# Editing a helical minibinder against a LuxR-family regulator

Our target was a two-component transcriptional regulator of the LuxR family. The site was a stretch of helical surface and adjoining loops, where hydrophobic side chains lay among charged ones.

The target sequence: MLSALIVEDHEESRDWLAGLLEEAFPDIVVESVGTLAGAEAILSVRSFSLALVDISLPDGCGVDLVKSLNRSAQETYVVMATIHDDDGHLFAALQAGAHGYLLKDQPRARLRSQLQGIARGEPPLSPSVARRMLRHFRRMESSAEEVPDLSERETEVLRLLARGFTRTDIAGALGIAASTVATYTKSIYRKLGVSGRAEAALQAARLGVVNSDH

The starting minibinder, 66 residues long: SRARRRFRRKVRELEFALALYERQERRGDEDGGEDVDDATESFLYEALAEAYEAYKAFLAEERRRR

Predicted complex (target, then binder):
Amino acid sequence: MLSALIVEDHEESRDWLAGLLEEAFPDIVVESVGTLAGAEAILSVRSFSLALVDISLPDGCGVDLVKSLNRSAQETYVVMATIHDDDGHLFAALQAGAHGYLLKDQPRARLRSQLQGIARGEPPLSPSVARRMLRHFRRMESSAEEVPDLSERETEVLRLLARGFTRTDIAGALGIAASTVATYTKSIYRKLGVSGRAEAALQAARLGVVNSDH
Amino acid sequence: SRARRRFRRKVRELEFALALYERQERRGDEDGGEDVDDATESFLYEALAEAYEAYKAFLAEERRRR
């Protein structure tokens, strides 16, 4: 028997979401609560297959409930159902382990289809949420690829700097003058936006230029 | 890392899928037509699911490095 918990502070919104779930899953049993405390109380005595959780609740943030559910042994599929579409809330929900993120201002037919997709292994995420997730992912990817202008030689020098080699050692290893290494180092620092070797080494690790395992 | 490389690849695939979706959405708006077709939408959701799984694996790897 599929069962769902709705955590949403407005009665009209709870009724609306319950109807949506019943349209998506005709045999689903739905319960609803208006607060985080209410959600914690019912979860202490019952399990649910699915939870729709609003972010803004009178006694706190719904993202905290997601964190709590992930720390428990319960296998509840948790979807945020909210009007909040900013990156901060989206990112916090994803990091907390939410399985999906629905924007309640989307057409009802689309929301129903997204919920139905859960049975097919499709995360209930709208295209607008997908764009925001992509922006976030690219920011993390860009942080890892912060060397688009480094030449092959500059990359080699950065790798050796990150491993703790001195300029003289780098020069010897690469078969070039120490003054040439200094030139590369200056260029690397400018391109990475850092002022010293320690910061450069940190960036090299973040960008995947360094393999610390031998 | 392997999780990081997979994440990067899935992000690029998601970007491609989203571009296709958005292109079709714009054409629908210009013609006064309907939403994006089911195949294009399904492709986006598949790419998104895969990118999200790769993201979770990447985060899990970051935690284990401690």

All structures and binding effects here were computed, and none was measured at the bench.

At the start, the binder's first helix laid F7, V11 and L14 against target F137, while its E15 and E22 formed salt bridges with target R138 and R131. On the second helix, L48 and Y52 settled around target M133. Each mutant was built from the best design so far, the incumbent, and judged against it.

## F7L

With F7L, predicted binding was essentially unchanged. The smaller leucine still met target F137 from the first helix, which perhaps sufficed, although the pose shifted, binder R4 left target A144 and binder L14 left F137. The starting design stayed.

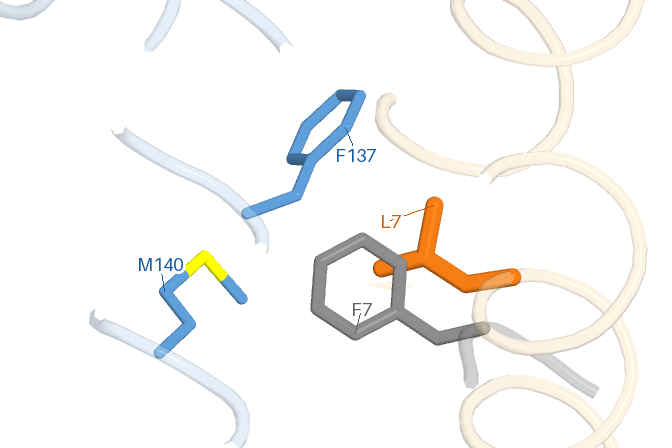
F7L beside target F137 and M140, with the old side chain gray, the new one orange and target residues blue. Dashes in these pictures mark polar contacts in a single prediction; the text goes by what most predictions agree on, which may be fewer bonds.

## L14Y

L14Y reduced predicted binding. The first-helix leucine had rested on target L134 and F137, but the mutant could not be placed reliably. Tyrosine's hydroxyl may have been unwelcome on that nonpolar patch, though there were no new contacts to check this against.

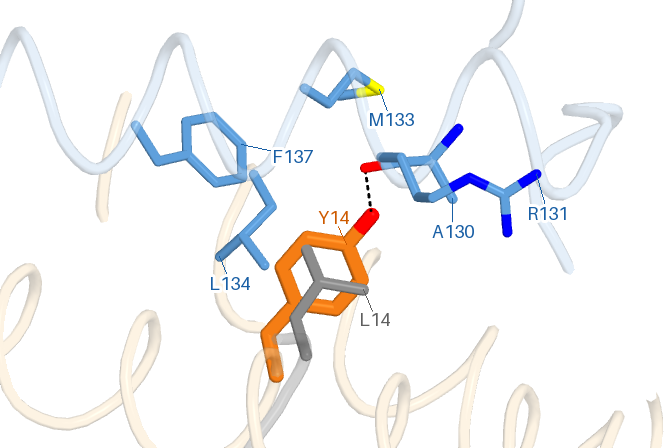
L14Y with target A130, M133, L134 and F137.

## R12N+L18M

The first-helix pair R12N+L18M improved predicted binding and became the incumbent. In a shifted pose, position 12 traded a salt bridge with target E141 for hydrogen bonds to R138 and Q203. Where leucine had touched target R131, the longer, flexible methionine also reached A130 and L134. Binder F7 and R8 gained interactions with target E141. Either edit, or both, could have been responsible.

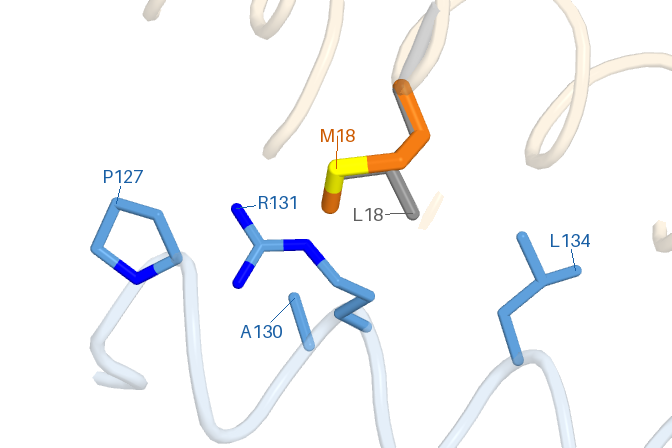
L18M near target A130, R131 and L134, with the old binder laid onto the new pose.

## L14Q

Predicted binding was reduced by L14Q. Glutamine hydrogen-bonded to the backbone of target A130 but gave up leucine's packing against L134 and F137, and binder R8 lost its salt bridge to target E141. The polar bond apparently could not repay the lost hydrophobic contact.

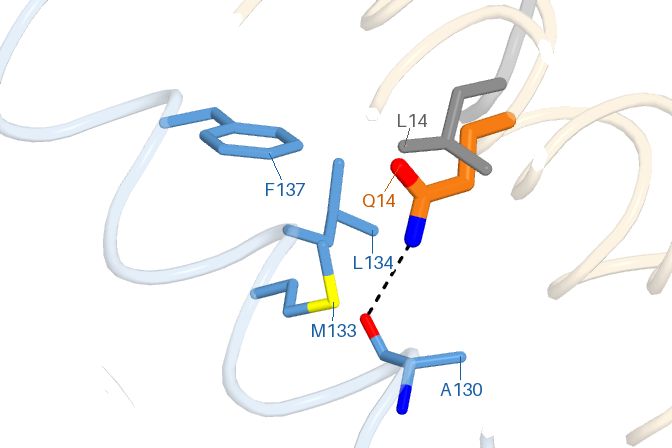
L14Q among target A130, M133, L134 and F137.

## E15F

E15F, on the first helix, reduced predicted binding. Glutamate had touched target L134 and L202 and paired with R138. Phenylalanine lay against L134 and R138 but offered no charge, a likely cause of the decline. Binder Y55 also parted from target H136.

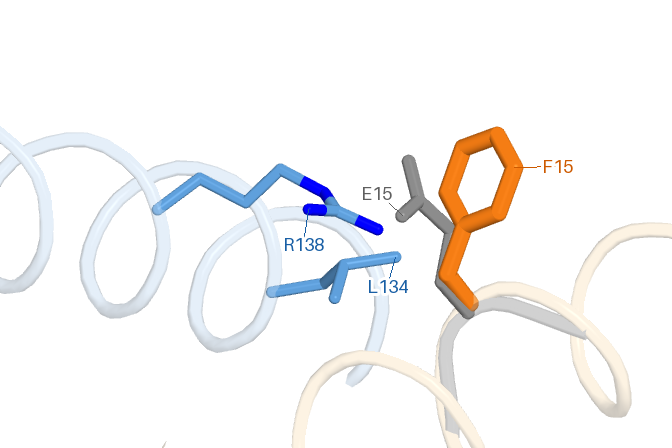
E15F beside target L134 and R138, with the old binder overlaid on the new pose.

## R9F+E15P

With R9F+E15P, predicted binding was sharply reduced, and no dependable pose emerged. Binder R9 had only grazed target G193, whereas E15 had held the salt bridge to R138. Proline removed that charge and may have distorted the first helix, though its effect was not separated from that of R9F.

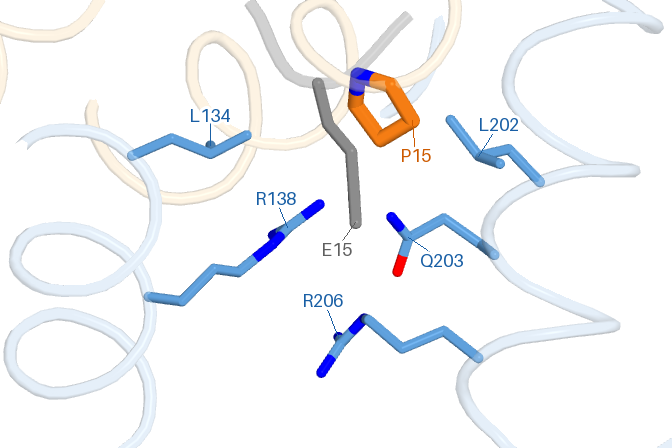
E15P near target L134, R138 and L202, with the mutant laid onto the earlier pose.

## F7L+E22D+A49R

Together, F7L+E22D+A49R reduced predicted binding. Position 7 left target F137 and E141 and merely brushed M140. Farther along that helix, the shorter D22 kept the salt bridge to target R131, and on the second helix R49 met target P123 as alanine had. The lost packing may have mattered, but F7L alone had been neutral in the starting design, so the cause remained open.

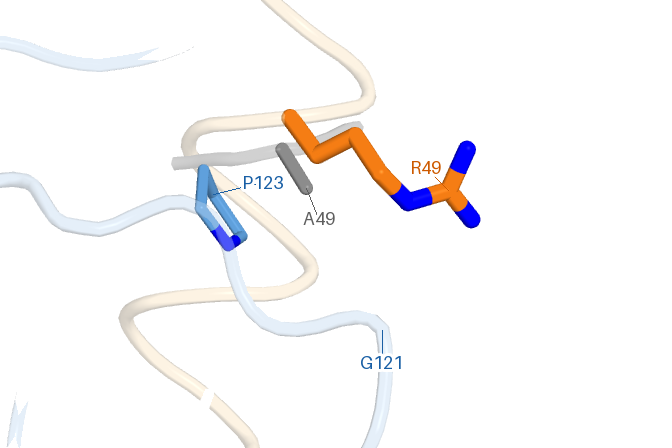
A49R beside target G121 and P123.

## R4K+Y55V

The mutant R4K+Y55V showed reduced predicted binding. Near the binder's N-terminus, lysine replaced a glancing contact with a hydrogen bond to the backbone of target A144. On the second helix, valine still touched target F137 and M140 but lost tyrosine's packing and hydrogen bond with H136. That shorter reach plausibly outweighed anything lysine added.

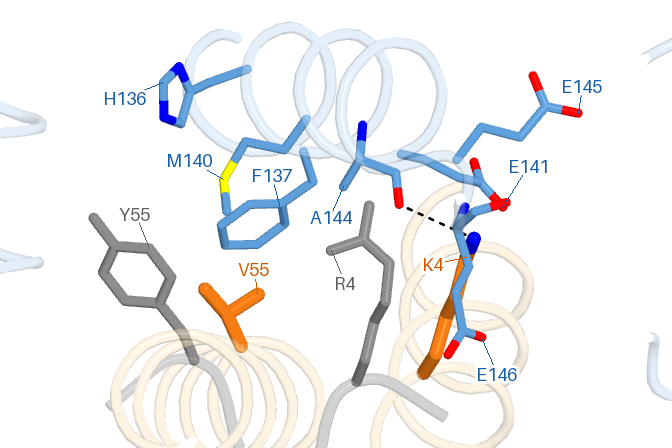
Y55V and R4K with target H136, F137, M140 and A144.

## M18K

M18K greatly reduced predicted binding and left the pose uncertain. Methionine had spread across target A130, R131 and L134. Lysine offered similar length and flexibility, so the likely trouble was its positive charge, brought onto a nonpolar patch beside an arginine.

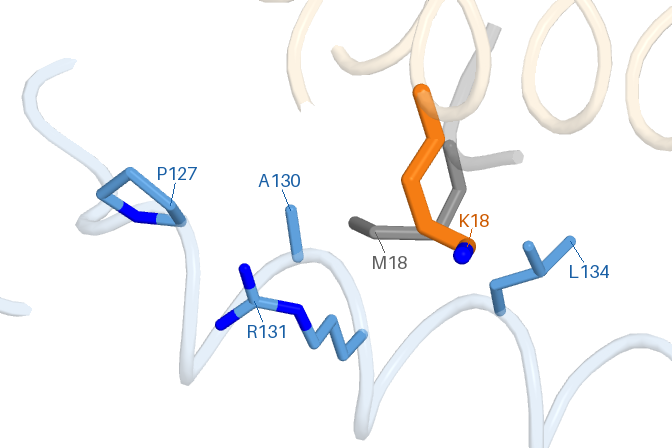
M18K with target P127, A130, R131 and L134.

## N12D

N12D left predicted binding about the same and was not kept. Asparagine's hydrogen bonds to target R138 and Q203 gave way to a salt bridge with R138, and binder Y52 gained packing on target A98. The exchange seemed to be an even one.

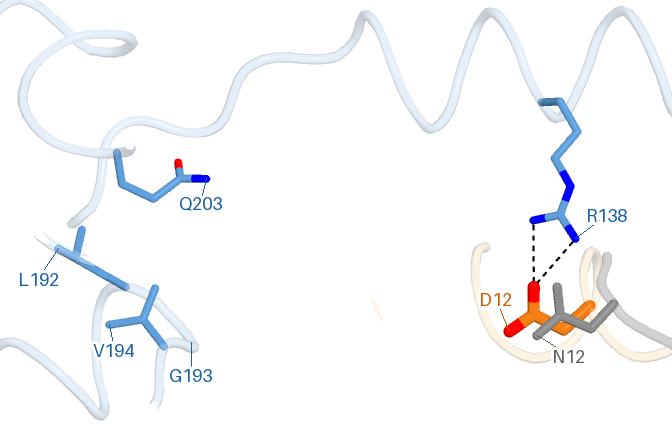
N12D near target R138, G193 and Q203.

## D31N

Predicted binding held roughly steady with D31N. Neither side chain at this first-helix position made lasting contact with the target, so removing the charge presumably mattered little. The incumbent remained.

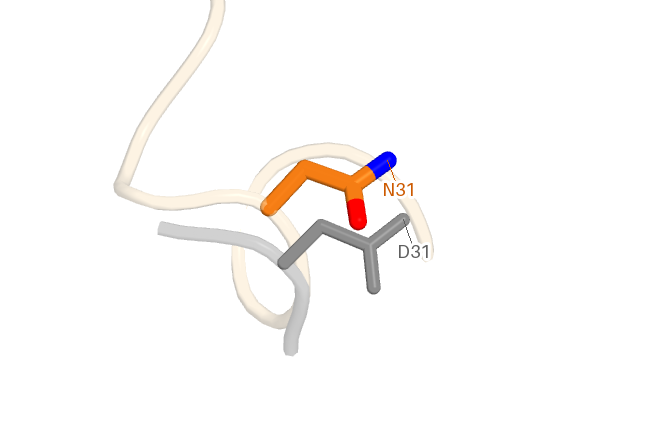
D31N, with the old binder laid onto the new pose and no target residue near enough to draw.

## L14F+Y45N+E46K

L14F+Y45N+E46K made no appreciable difference to predicted binding and was not carried forward. Phenylalanine kept leucine's contacts with target L134 and F137 and added A130 and M133. On the second helix, N45 stayed against target E122, and position 46, previously free, joined it. Gains and losses may have cancelled. Still, a ring fitted at position 14, suggesting that tyrosine's difficulty had been its hydroxyl.

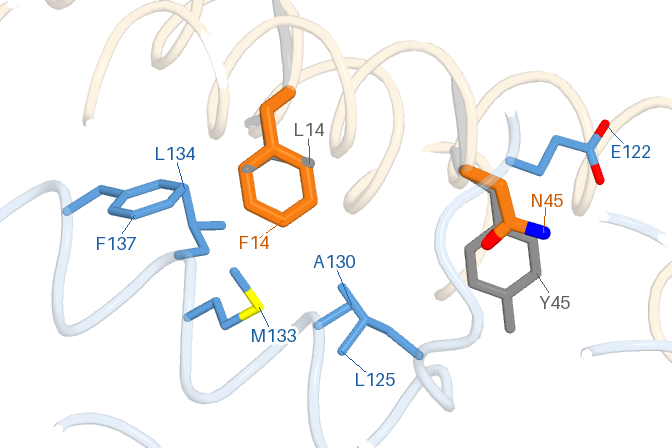
L14F and Y45N with target E122, M133, L134 and F137, the old binder overlaid on the new pose.

## A49P+F58R

Predicted binding was severely reduced by A49P+F58R, and no convincing complex was found. On the second helix, alanine had sat against target P123 and phenylalanine had skimmed M140. Proline could have disrupted the helix, or arginine could have suited its surroundings poorly; this mutant could not distinguish the two.

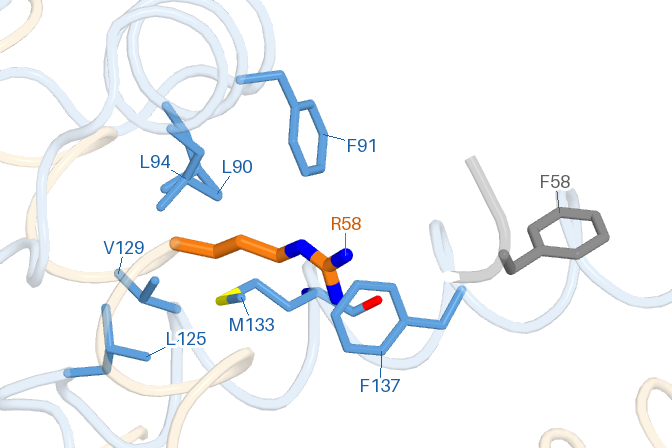
F58R with target L94, M133 and F137, the mutant laid onto the earlier pose.

## R4F+E15N

R4F+E15N reduced predicted binding. Phenylalanine leaned on target E141 and E146, whereas arginine had hardly engaged. Asparagine touched target L134 and R138 and hydrogen-bonded to the backbone of G193, but the salt bridge was gone, as was binder Y55's hold on target H136. The resemblance to E15F suggested that position 15 needed its negative charge.

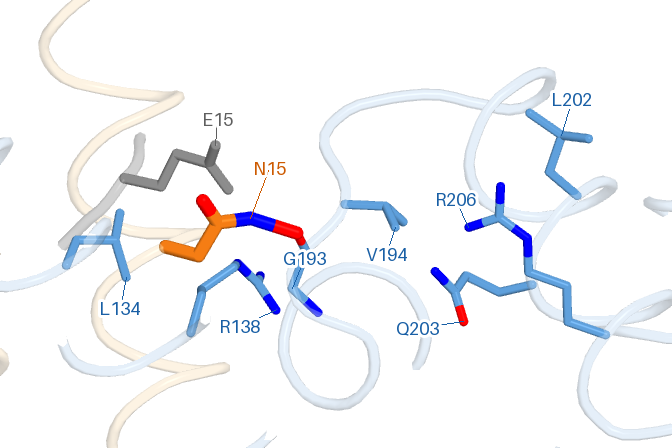
E15N among target L134, R138, G193 and L202.

## N12Y+E25V

With N12Y+E25V, both on the first helix, predicted binding was reduced. Tyrosine found no stable partner to replace asparagine's hydrogen bonds with target R138 and Q203. Position 25 lacked steady contact before and after, making position 12 the likelier source, though valine could also have weakened the helix.

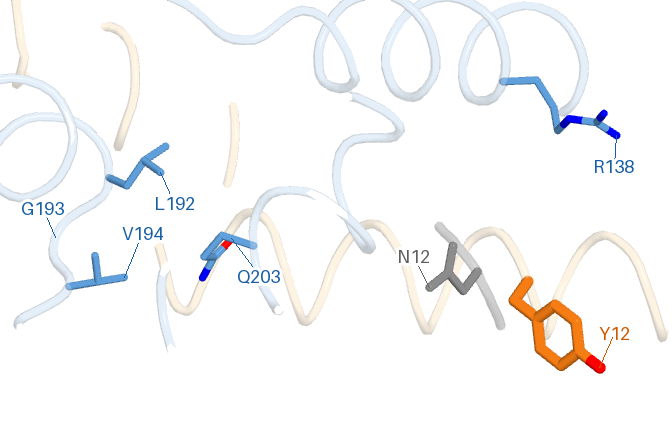
N12Y near target R138, G193 and Q203.

## R9T+V11L

The edits R9T+V11L reduced predicted binding. Threonine lost arginine's faint touch on target G193, while leucine added target L134 to valine's contacts with F137 and R138. However, binder L14 and A51 came off F137, and Y55 lost its hydrogen bond to target H136. The extra bulk on the first helix may have displaced its neighbours.

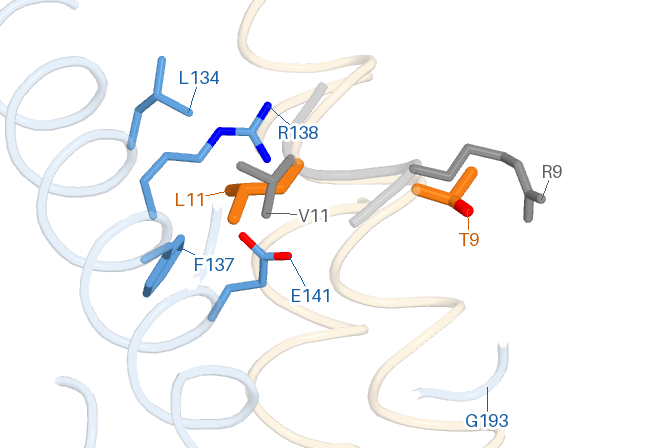
V11L and R9T with target L134, F137, R138 and G193.

## N12D+L44M+Y45L

Predicted binding was improved by N12D+L44M+Y45L, which became the incumbent. Aspartate again exchanged asparagine's hydrogen bonds for a salt bridge with target R138. On the second helix, methionine reached target P127, where the previous incumbent's L44 had no steady contact, and L45 lay against target E122 as tyrosine had. Since N12D alone had been neutral, the gain probably involved the second-helix edits, though neither was tested singly.

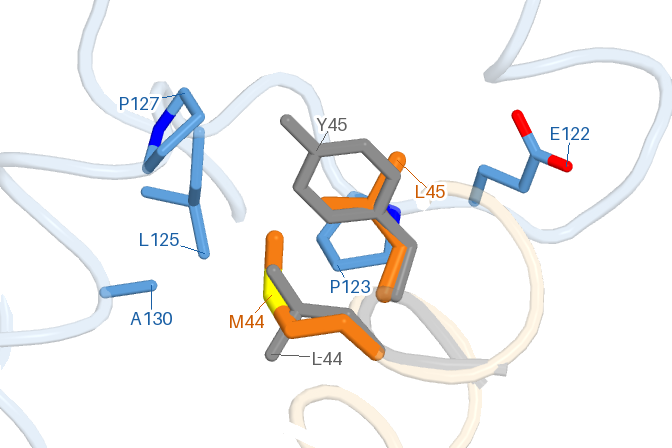
Y45L and L44M with target E122, P127 and A130, the old binder laid onto the new pose.

## E46R

E46R improved predicted binding and was kept. The second-helix glutamate had made no lasting target contact, whereas arginine hydrogen-bonded to the backbone of target R120. Its long reach and donor groups offered a plausible explanation, and removing a negative charge near target E122 may also have helped. Lysine, tried earlier alongside other edits, had not made that bond.

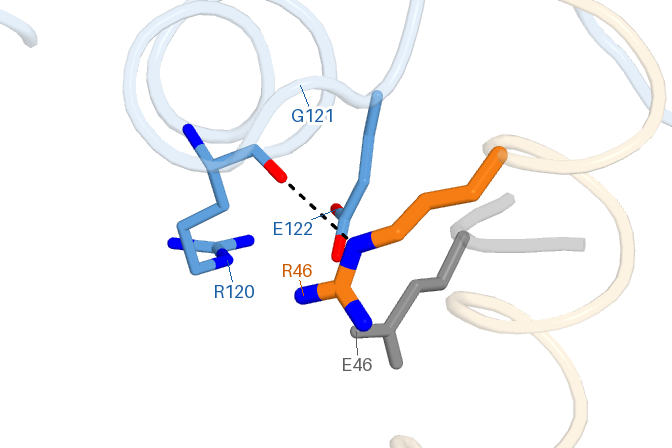
E46R beside target R120, G121 and E122.

## The design carrying R12D+L18M+L44M+Y45L+E46R

That mutant was the best overall, with a confidently modelled interface and predicted binding greatly improved over the start.

Its sequence: SRARRRFRRKVDELEFAMALYERQERRGDEDGGEDVDDATESFMLRALAEAYEAYKAFLAEERRRR

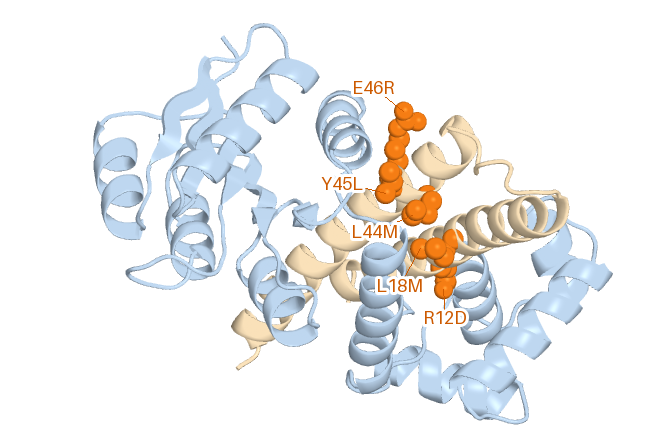
The final complex, with the target pale blue, the binder pale orange and side chains that differ from the start as orange spheres.

So what did this target want? The predictions favored a hydrophobic face spanning both helices. Binder F7, V11, L14 and A51 gathered around target F137, with L48 and Y52 over M133. Flexible methionines suited binder position 18, against target A130, R131 and L134, and apparently position 44, against P127.

Around that face, they favored matched polar partners: acids at binder positions 15 and 22 for target R138 and R131, aspartate or asparagine at 12 for R138, arginine at 46 for the R120 backbone, and probably tyrosine at 55 for H136.

They argued against polar groups at binder position 14, lysine at 18 and loss of the acid at 15. Less certainly, because the evidence came from combined edits, they also disfavored extra bulk at 11, an aromatic ring at 12 and proline within either helix.